# A nanobody against the AbiEii/AbiGii toxin family fold

## The target surface

The target is a bacterial nucleotidyl transferase AbiEii/AbiGii toxin family protein, and the sequence modelled may be one domain of it. The nanobody covers a mostly greasy patch built from a helix and neighbouring strands, where proline, valine, alanine, isoleucine, methionine, leucine and tyrosine side chains are exposed. A loop at the edge adds an aspartate and a lysine, so the surface is apolar in the middle and more polar at the rim. CDR2 lies across the helix, while CDR1 and CDR3 reach toward the strands and the loop.

Structures and binding outcomes alike were computed here; nothing was measured. Numbers run sequentially along each chain, so the nanobody's do not follow an antibody scheme. Each variant was built on the current lead and replaced it only if it ranked better.

Target sequence: MTLNYSKHKAILLQMLKDIYSDPVLAINLGFKGGTAAMLFYDLNRNSVDLDFDLLDGTKGSEVFEKLQKITANYGKVTESRIKRFNLFNVISYATGEPKIKVEVNRRNFGSRYEMKTIFGISMLVMVPEDMFAHKLMAKFVKL

Starting nanobody: EVQLVESGGGVVQPGGSLRLSCVASRISYSLLIMAWYRQTPGNQRDWLATIILNGISAYADSVKGRFTVSRDNAKNTVYLQMNSLRPEDTALYYCRDRQGDYWGQGTLVTVSS

Structure prediction before any mutation:
């Protein structure tokens, strides 16, 4: 699993580079969730997916089509959906490995973002305070 | 509270150029995401371009290749360079701070022979 997790993480990082190299995606996506927490805020998590907020609600269809094209370069697309409150693509890059879900939340919660850089690519990333607040709210809803 | 002031509008002939400026004041945070819109009478504001803090930018198809957004962070200023202007570019032009959702009052551009 250590070797396979390292390969999975490398794929996530390459996908992030492809996504944030596209100017339309770069201005319209705020990176969040477990992978953002792991990469930028040194939180000890084994995240396998990419999660984003849509920063301009009018751009949902264009963002979806661009993400679909990017994710298709990494494996077999097993699911691809655009919905009122989210959109996502799921890909399988190898049999027996975790699939990667690339999901965009289309709801506006007023979250805050900051510019972060990794491996020479700049990203809009949700501030850690808001990521913690979202995690806390999710725990209360499950109770 | 951020205050945005646009300038540089005016009357220009088709094929001409103008450079708009948007100066921000009363800033308590970085201007992370700045955008330009335009509006004609009776219509909604149309998005034109967005630029983020490090200069990455994107454009509406209608202006791509003719308009260029740029910024001078030391001056808290965002620019819109408009080239090859057409009569359909006639509009009131607004800048917007998307983080705080603040708008300027607009600057008028008229493209007419």
């Amino acid at each position: 699993m250590t070797l396979n997790y390292s390969k999975h993480k490398a794929i996530l990082l390459q996908m992030l580079k492809d996504i944030y190299s596209d100017p339309v995606l770069a201005i319209n996506l705020g990176f969040k969730g477990g992978t953002a927490a792991m990469l930028f805020y040194d939180l000890n998590r084994n995240s396998v997916d990419l999660d984003f907020d849509l920063l301009d609600g009018t751009k949902g269809s264009e963002v979806f089509e661009k993400l679909q094209k990017i994710t298709a370069n990494y494996g077999k697309v097993t699911e691809s959906r655009i919905k009122r409150f989210n959109l996502f693509n799921v890909i399988s890059y190898a049999t027996g490995e975790p699939k990667i879900k690339v999901e965009v939340n289309r709801r506006n919660f007023g979250s805050r973002y900051e510019m972060k850089t990794i491996f020479g690519i700049s990203m809009l990333v949700m501030v850690p305070e808001d990521m913690f607040a979202h995690k806390l709210m999710a725990k209360f809803v499950k109770l | 509270e951020v205050q945005l002031v646009e300038s540089g509008g005016g009357v220009v002939q088709p094929g001409g150029s103008l450079r708009l400026s948007c100066v921000a004041s009363r800033i308590s945070y970085s201007l992370l995401i700045m955008a330009w819109y335009r509006q004609t009478p009776g219509n909604q504001r149309d998005w034109l371009a967005t630029i983020i803090l490090n200069g990455i930018s994107a454009y509406a198809d209608s202006v791509k290749g003719r308009f260029t957004v740029s910024r001078d962070n030391a001056k808290n200023t965002v620019y819109l360079q408009m080239n090859s202007l057409r009569p359909e570019d006639t509009a009131l032009y607004y800048c917007r701070d998307r983080q705080g959702d603040y708008w300027g009052q607009g600057t008028l551009v008229t493209v007419s022979s």

## The CDR2 strip and its flanks

The first variant was L32D + T50I + R98L. In the starting model, the nanobody's L32 packed against target Y113 and L124, T50 rested on target I27, and R98 hydrogen-bonded to the backbone of target L55 while lying against target D56. The triple variant ranked far worse, and the starting design remained the current lead. The model no longer gave a trustworthy placement, so no new contacts can be read. An acid facing apolar L124 is a plausible problem, but the three swaps cannot be separated.

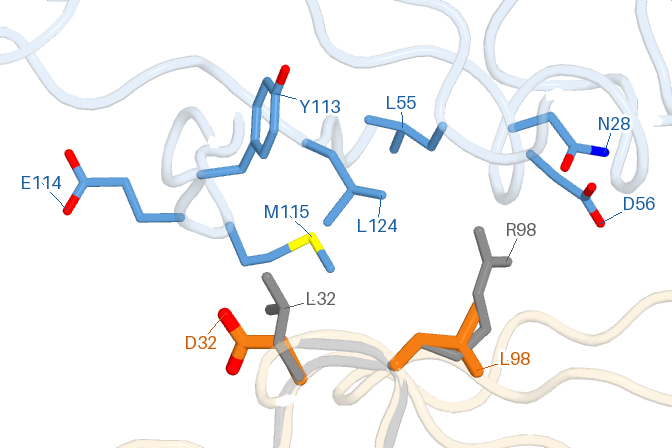
Close-up of L32D and R98L laid onto the earlier design's pose, with old side chains in gray, new ones in orange and target residues including L55, D56, Y113 and L124 in blue. Throughout, dashed lines are the polar contacts of just the one model drawn; the text goes by what most predictions agree on, which may be fewer bonds.

The next variant carried a single swap in CDR2, A58P. The small A58 sat against target P23, V24 and I27, on the helix side of the patch. Predicted binding was far weaker, and the swap was dropped. The complex was again not predicted with confidence. Proline is bulkier than alanine, and a likely reason is that this close contact has little room for added size.

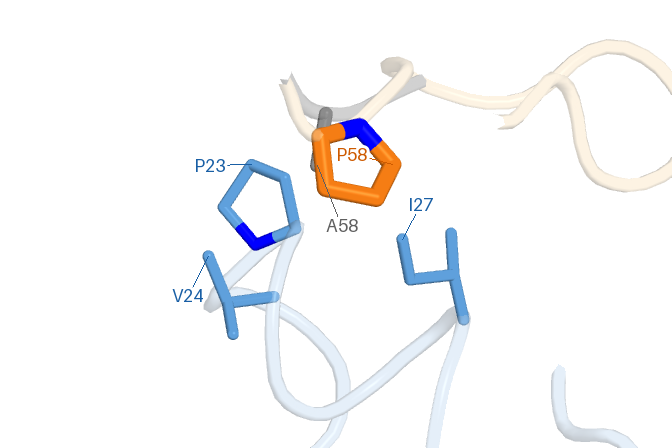
Close-up of A58P laid onto the earlier design's pose, with target residues P23, V24 and I27.

N54F came next, also in CDR2. N54 packed on target M115 and hydrogen-bonded to target S122, pairing a greasy contact with a polar one. In silico, the variant underperformed the current lead by a wide margin. With no reliable pose, the fate of those contacts is unknown, though phenylalanine's side chain cannot form the hydrogen bond that asparagine made.

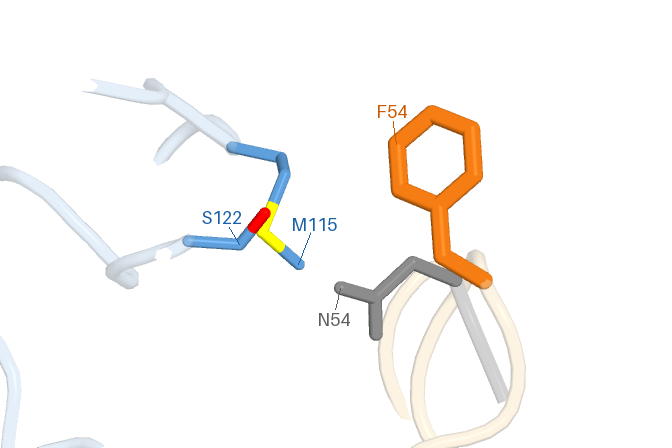
Close-up of N54F laid onto the earlier design's pose, with target residues M115 and S122.

L32Q + A58M + R98F changed all three regions at once. The residues replaced were the leucine on target Y113 and L124, the alanine on target P23, V24 and I27, and the arginine bonded to the L55 backbone beside D56. This combination was predicted to be very harmful, so the starting design was kept. The model could not place it convincingly. Glutamine brings polarity to a greasy contact, methionine brings bulk, and phenylalanine removes a charge; any of these could have contributed, and none can be singled out.

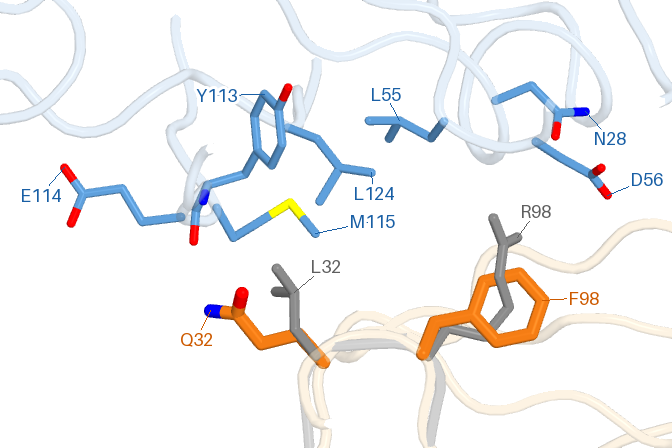
Close-up of L32Q and R98F laid onto the earlier design's pose, with target residues including L55, D56, Y113 and L124.

L32P + N54G + S57T touched CDR1 once and CDR2 twice. L32 and N54 had the contacts already described, while S57 only grazed target P23. The variant ranked far worse than the current lead. No dependable interface emerged. Glycine has no side chain with which to replace asparagine's contacts, which may have hurt, but the effect cannot be assigned to one swap.

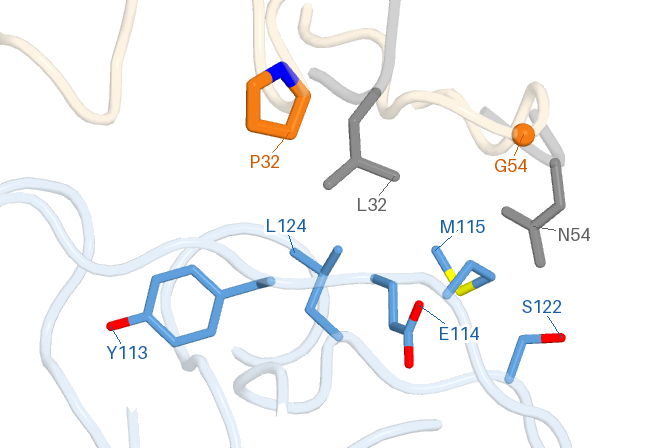
Close-up of L32P and N54G, with target residues Y113, E114, M115, S122 and L124.

Position 58 was then changed alone, by A58Q, again replacing the alanine that nestled against target P23, V24 and I27. Predicted binding fell steeply, and alanine stayed. The pose was too uncertain to show what glutamine touched. Like proline, glutamine is larger than alanine, so limited space remains a reasonable inference.

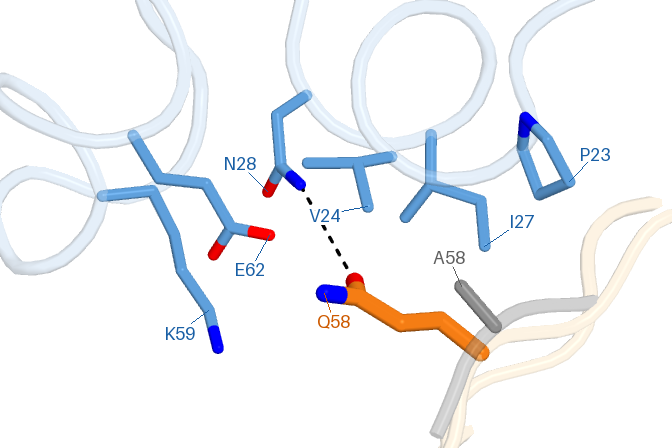
Close-up of A58Q, with target residues including P23, V24, I27 and K59.

## The centre of CDR1 and the edge of CDR2

I33R placed a long, positively charged side chain in CDR1. The isoleucine it replaced had packed only on target L124. The variant was predicted to be very helpful, far outranking the starting design, and became the current lead. R33 hydrogen-bonded to the backbone of target L55 and packed on L55 while keeping the contact with L124. Elsewhere, the nanobody's I56 gained a contact with target A26. The likely advantage is that arginine adds a polar interaction at the loop while its carbon chain still lies against leucine.

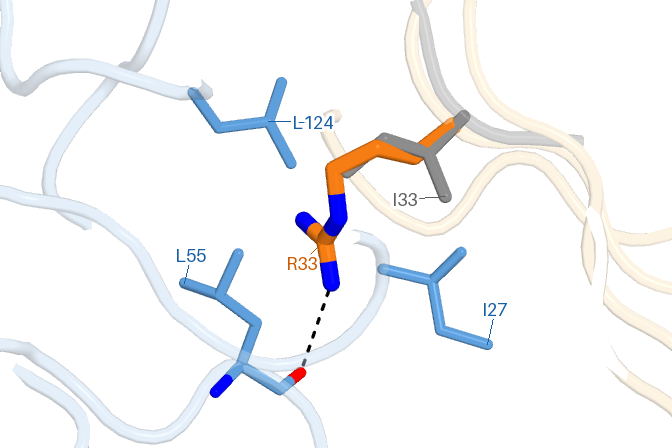
Close-up of I33R, with target residues I27, L55 and L124.

With R33 in place, S57T was tried alone. S57 made only marginal contact with target P23 and I27. The variant nevertheless ranked far worse, and serine was retained. No confident arrangement was available to explain the drop. Threonine keeps the hydroxyl and adds a methyl group, so the extra bulk is the natural suspect.

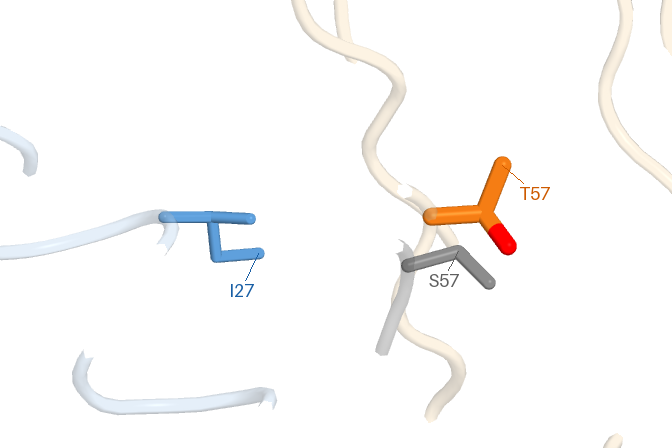
Close-up of S57T, with target residue I27.

## The CDR3 contact with the loop

R98M replaced a charged CDR3 side chain with an uncharged, flexible one. In the current lead, R98 hydrogen-bonded to the backbone of target L55, packed on target D56 and formed a salt bridge with it. The variant outperformed the lead in silico, and M98 was carried forward. Methionine kept only the packing on D56. The contact list does not explain a gain that came with lost polar interactions; one possibility is that R33, which also bonds to the L55 backbone, made R98 partly redundant.

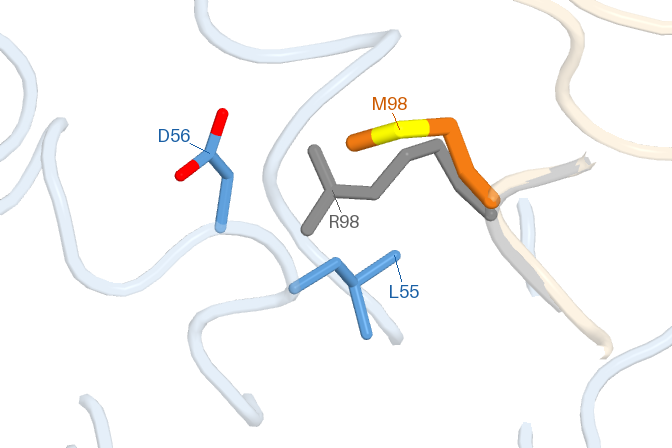
Close-up of R98M, with target residues L55 and D56.

S57A returned to the edge of CDR2, removing the hydroxyl from a serine that skimmed target P23 and I27. The swap was predicted to be harmless, with a rank about the same as the lead's, and serine was kept. Alanine made the same slight contacts. The hydroxyl therefore seems to matter little here, consistent with size being the trouble with threonine.

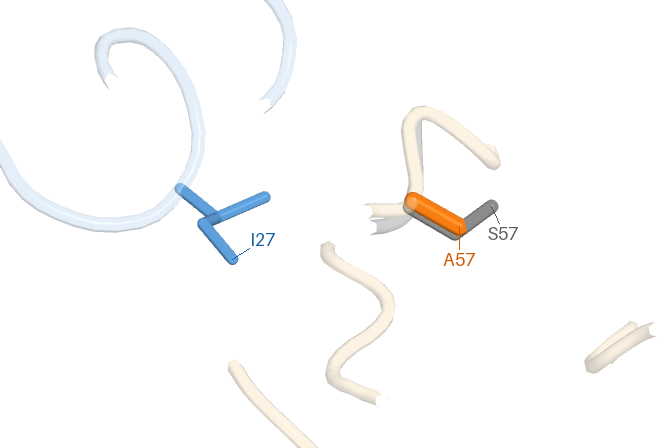
Close-up of S57A, with target residue I27.

S28T + I56V + G100Y spread its changes over all three CDRs. Neither S28 nor G100 had a steady target contact, while I56 packed on target P23 and A26. Together the swaps ranked better, and all three joined the current lead. T28 and Y100 still had no steady contact, and the shorter V56 kept P23 but lost A26. The contacts do not account for the improvement, and it cannot be credited to any one swap.

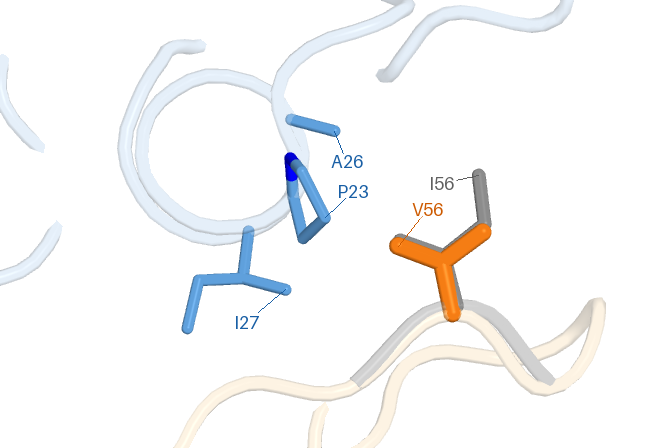
Close-up of I56V, with target residues P23, A26 and I27.

## CDR1 and CDR3 between loop and strands

R33K + T50S + L53G combined a conservative change of charge with two reductions in size. R33 held the L55 backbone and packed on L55 and L124, T50 sat on target I27, and L53 packed on target M115. Predicted binding was far weaker, and the lead was unchanged. K33 turned to target I27 and N28, hydrogen-bonding to the backbone of the first and to the second. S50 kept I27, but G53 lost M115; V56 gained I27 while A58 lost it. Losing the arginine's hold on L55 may have mattered, as may the missing leucine side chain, and the variant does not separate them.

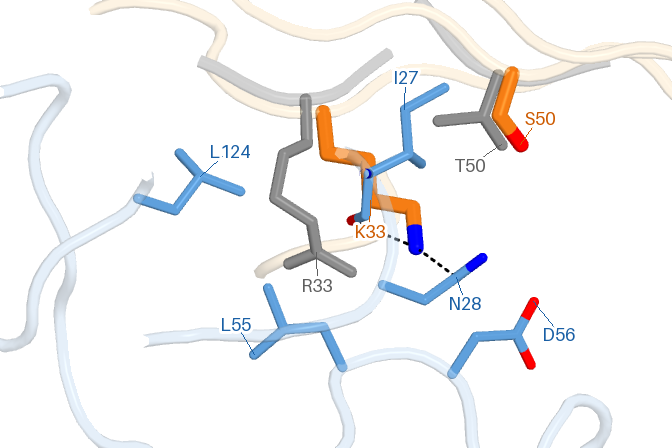
Close-up of R33K and T50S, with target residues I27, N28, L55, D56 and L124.

Q99V, alone in CDR3, replaced a glutamine hydrogen-bonded to the backbone of target Y113. The variant ranked worse, and Q99 stayed. V99 had no steady target contact, and the nanobody's L32 also lost its packing on target E114. Valine's side chain cannot hydrogen-bond, which probably accounts for at least part of the loss.

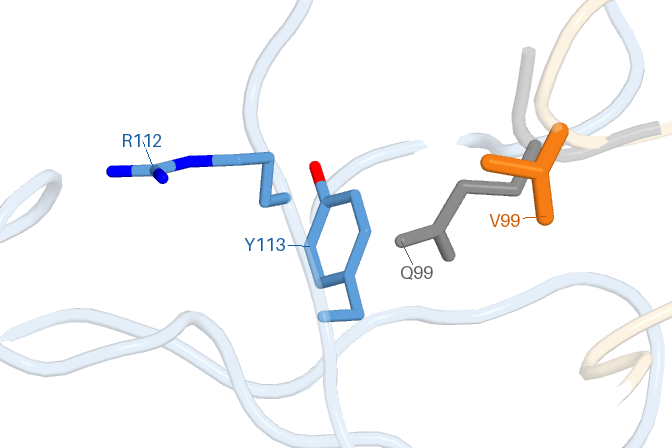
Close-up of Q99V, with target residues R112 and Y113.

L32Y gave a clean test of the leucine, which now packed on target Y113, E114 and L124. The swap was predicted to be very harmful and went no further. Y32 kept E114 but lost Y113 and L124. The larger, partly polar tyrosine apparently could not replace leucine's compact greasy contact.

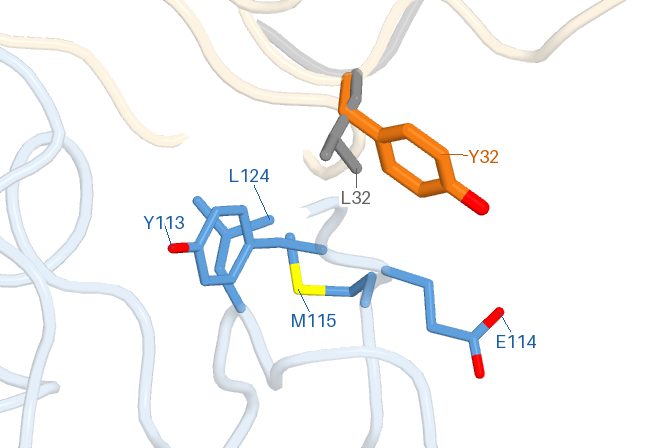
Close-up of L32Y, with target residues Y113, E114, M115 and L124.

R33I + L53I + M98R undid two changes already in the lead and altered a third position. R33 was anchored at target L55 and L124, L53 packed on target M115, and M98 on target D56. The combination ranked far worse. I33 kept only L124, and I53 still met M115. R98 regained its hydrogen bond to the L55 backbone and its salt bridge with D56, while L32 lost E114. An arginine at 98 evidently did not make up for the other changes, with the loss of R33 the likeliest cost.

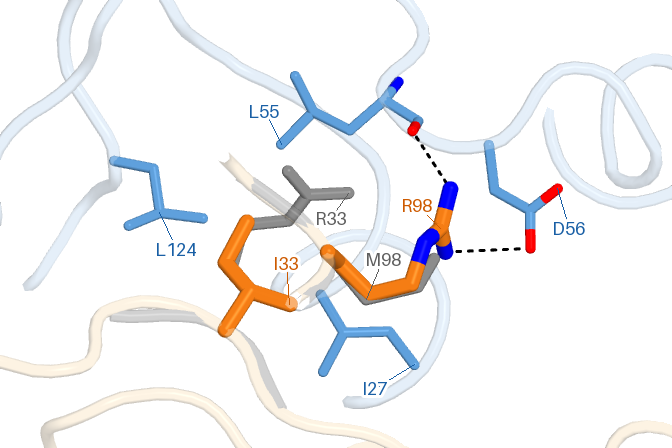
Close-up of R33I and M98R, with target residues I27, L55, D56 and L124.

M98K changed CDR3 alone, putting a positive charge where methionine packed on target D56. Predicted binding was weaker, and methionine stayed. K98 formed a salt bridge with D56 but lost the packing contact. The cost of stripping water from a charged side chain may have outweighed the attraction.

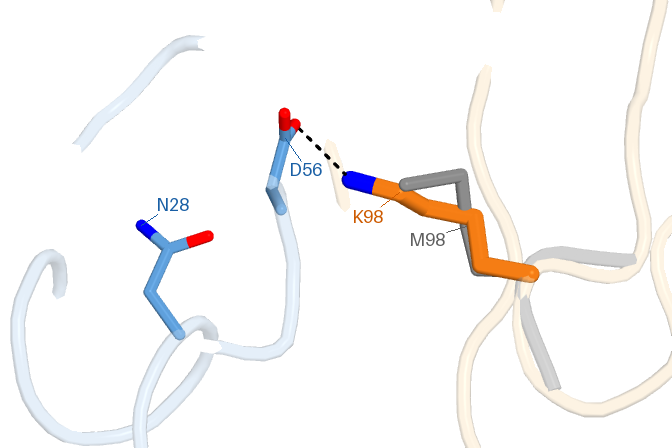
Close-up of M98K, with target residues N28 and D56.

## The complete interface

The best design overall was the lead carrying S28T, I33R, I56V, R98M and G100Y. It ranked far better than the starting nanobody, and its interface was predicted with confidence.

Final nanobody: EVQLVESGGGVVQPGGSLRLSCVASRITYSLLRMAWYRQTPGNQRDWLATIILNGVSAYADSVKGRFTVSRDNAKNTVYLQMNSLRPEDTALYYCRDMQYDYWGQGTLVTVSS

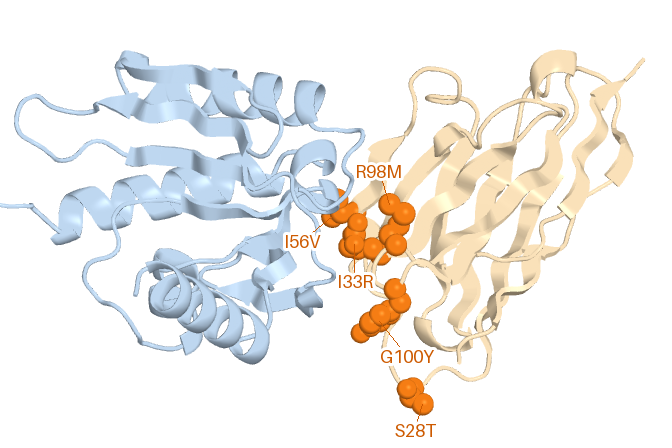
The whole final complex, with the target in pale blue, the nanobody in pale orange and the side chains that differ from the start as orange spheres.

## What this target wants from a binder

The predictions favor a greasy core with a few well-placed polar contacts. At position 32, leucine suits target Y113, E114 and L124; tyrosine alone was much worse, while aspartate, glutamine and proline failed only in combinations. At position 33, the predictions favor arginine, which reaches the L55 backbone and still packs on leucine. Isoleucine was far inferior at the start, and lysine fared badly alongside other swaps.

In CDR2, small residues are favored at 58, against target P23, V24 and I27, and at 57, where serine and alanine were equivalent but threonine was not. Asparagine at 54 is worth keeping: phenylalanine was much worse, although the final model retains its packing on target M115 and not the hydrogen bond to S122. T50 on I27 and L53 on M115 also belong to the interface, but their replacements were never tested alone.

In CDR3, glutamine at 99 is favored for its hydrogen bond to the Y113 backbone. With R33 present, methionine at 98 is favored over arginine or lysine, so a salt bridge with D56 is not a reliable gain. The benefit seen with T28, V56 and Y100 belongs to the group until each is tested separately. Above all, the predictions advise against adding bulk beside the helix or giving up the arginine's hold on the loop.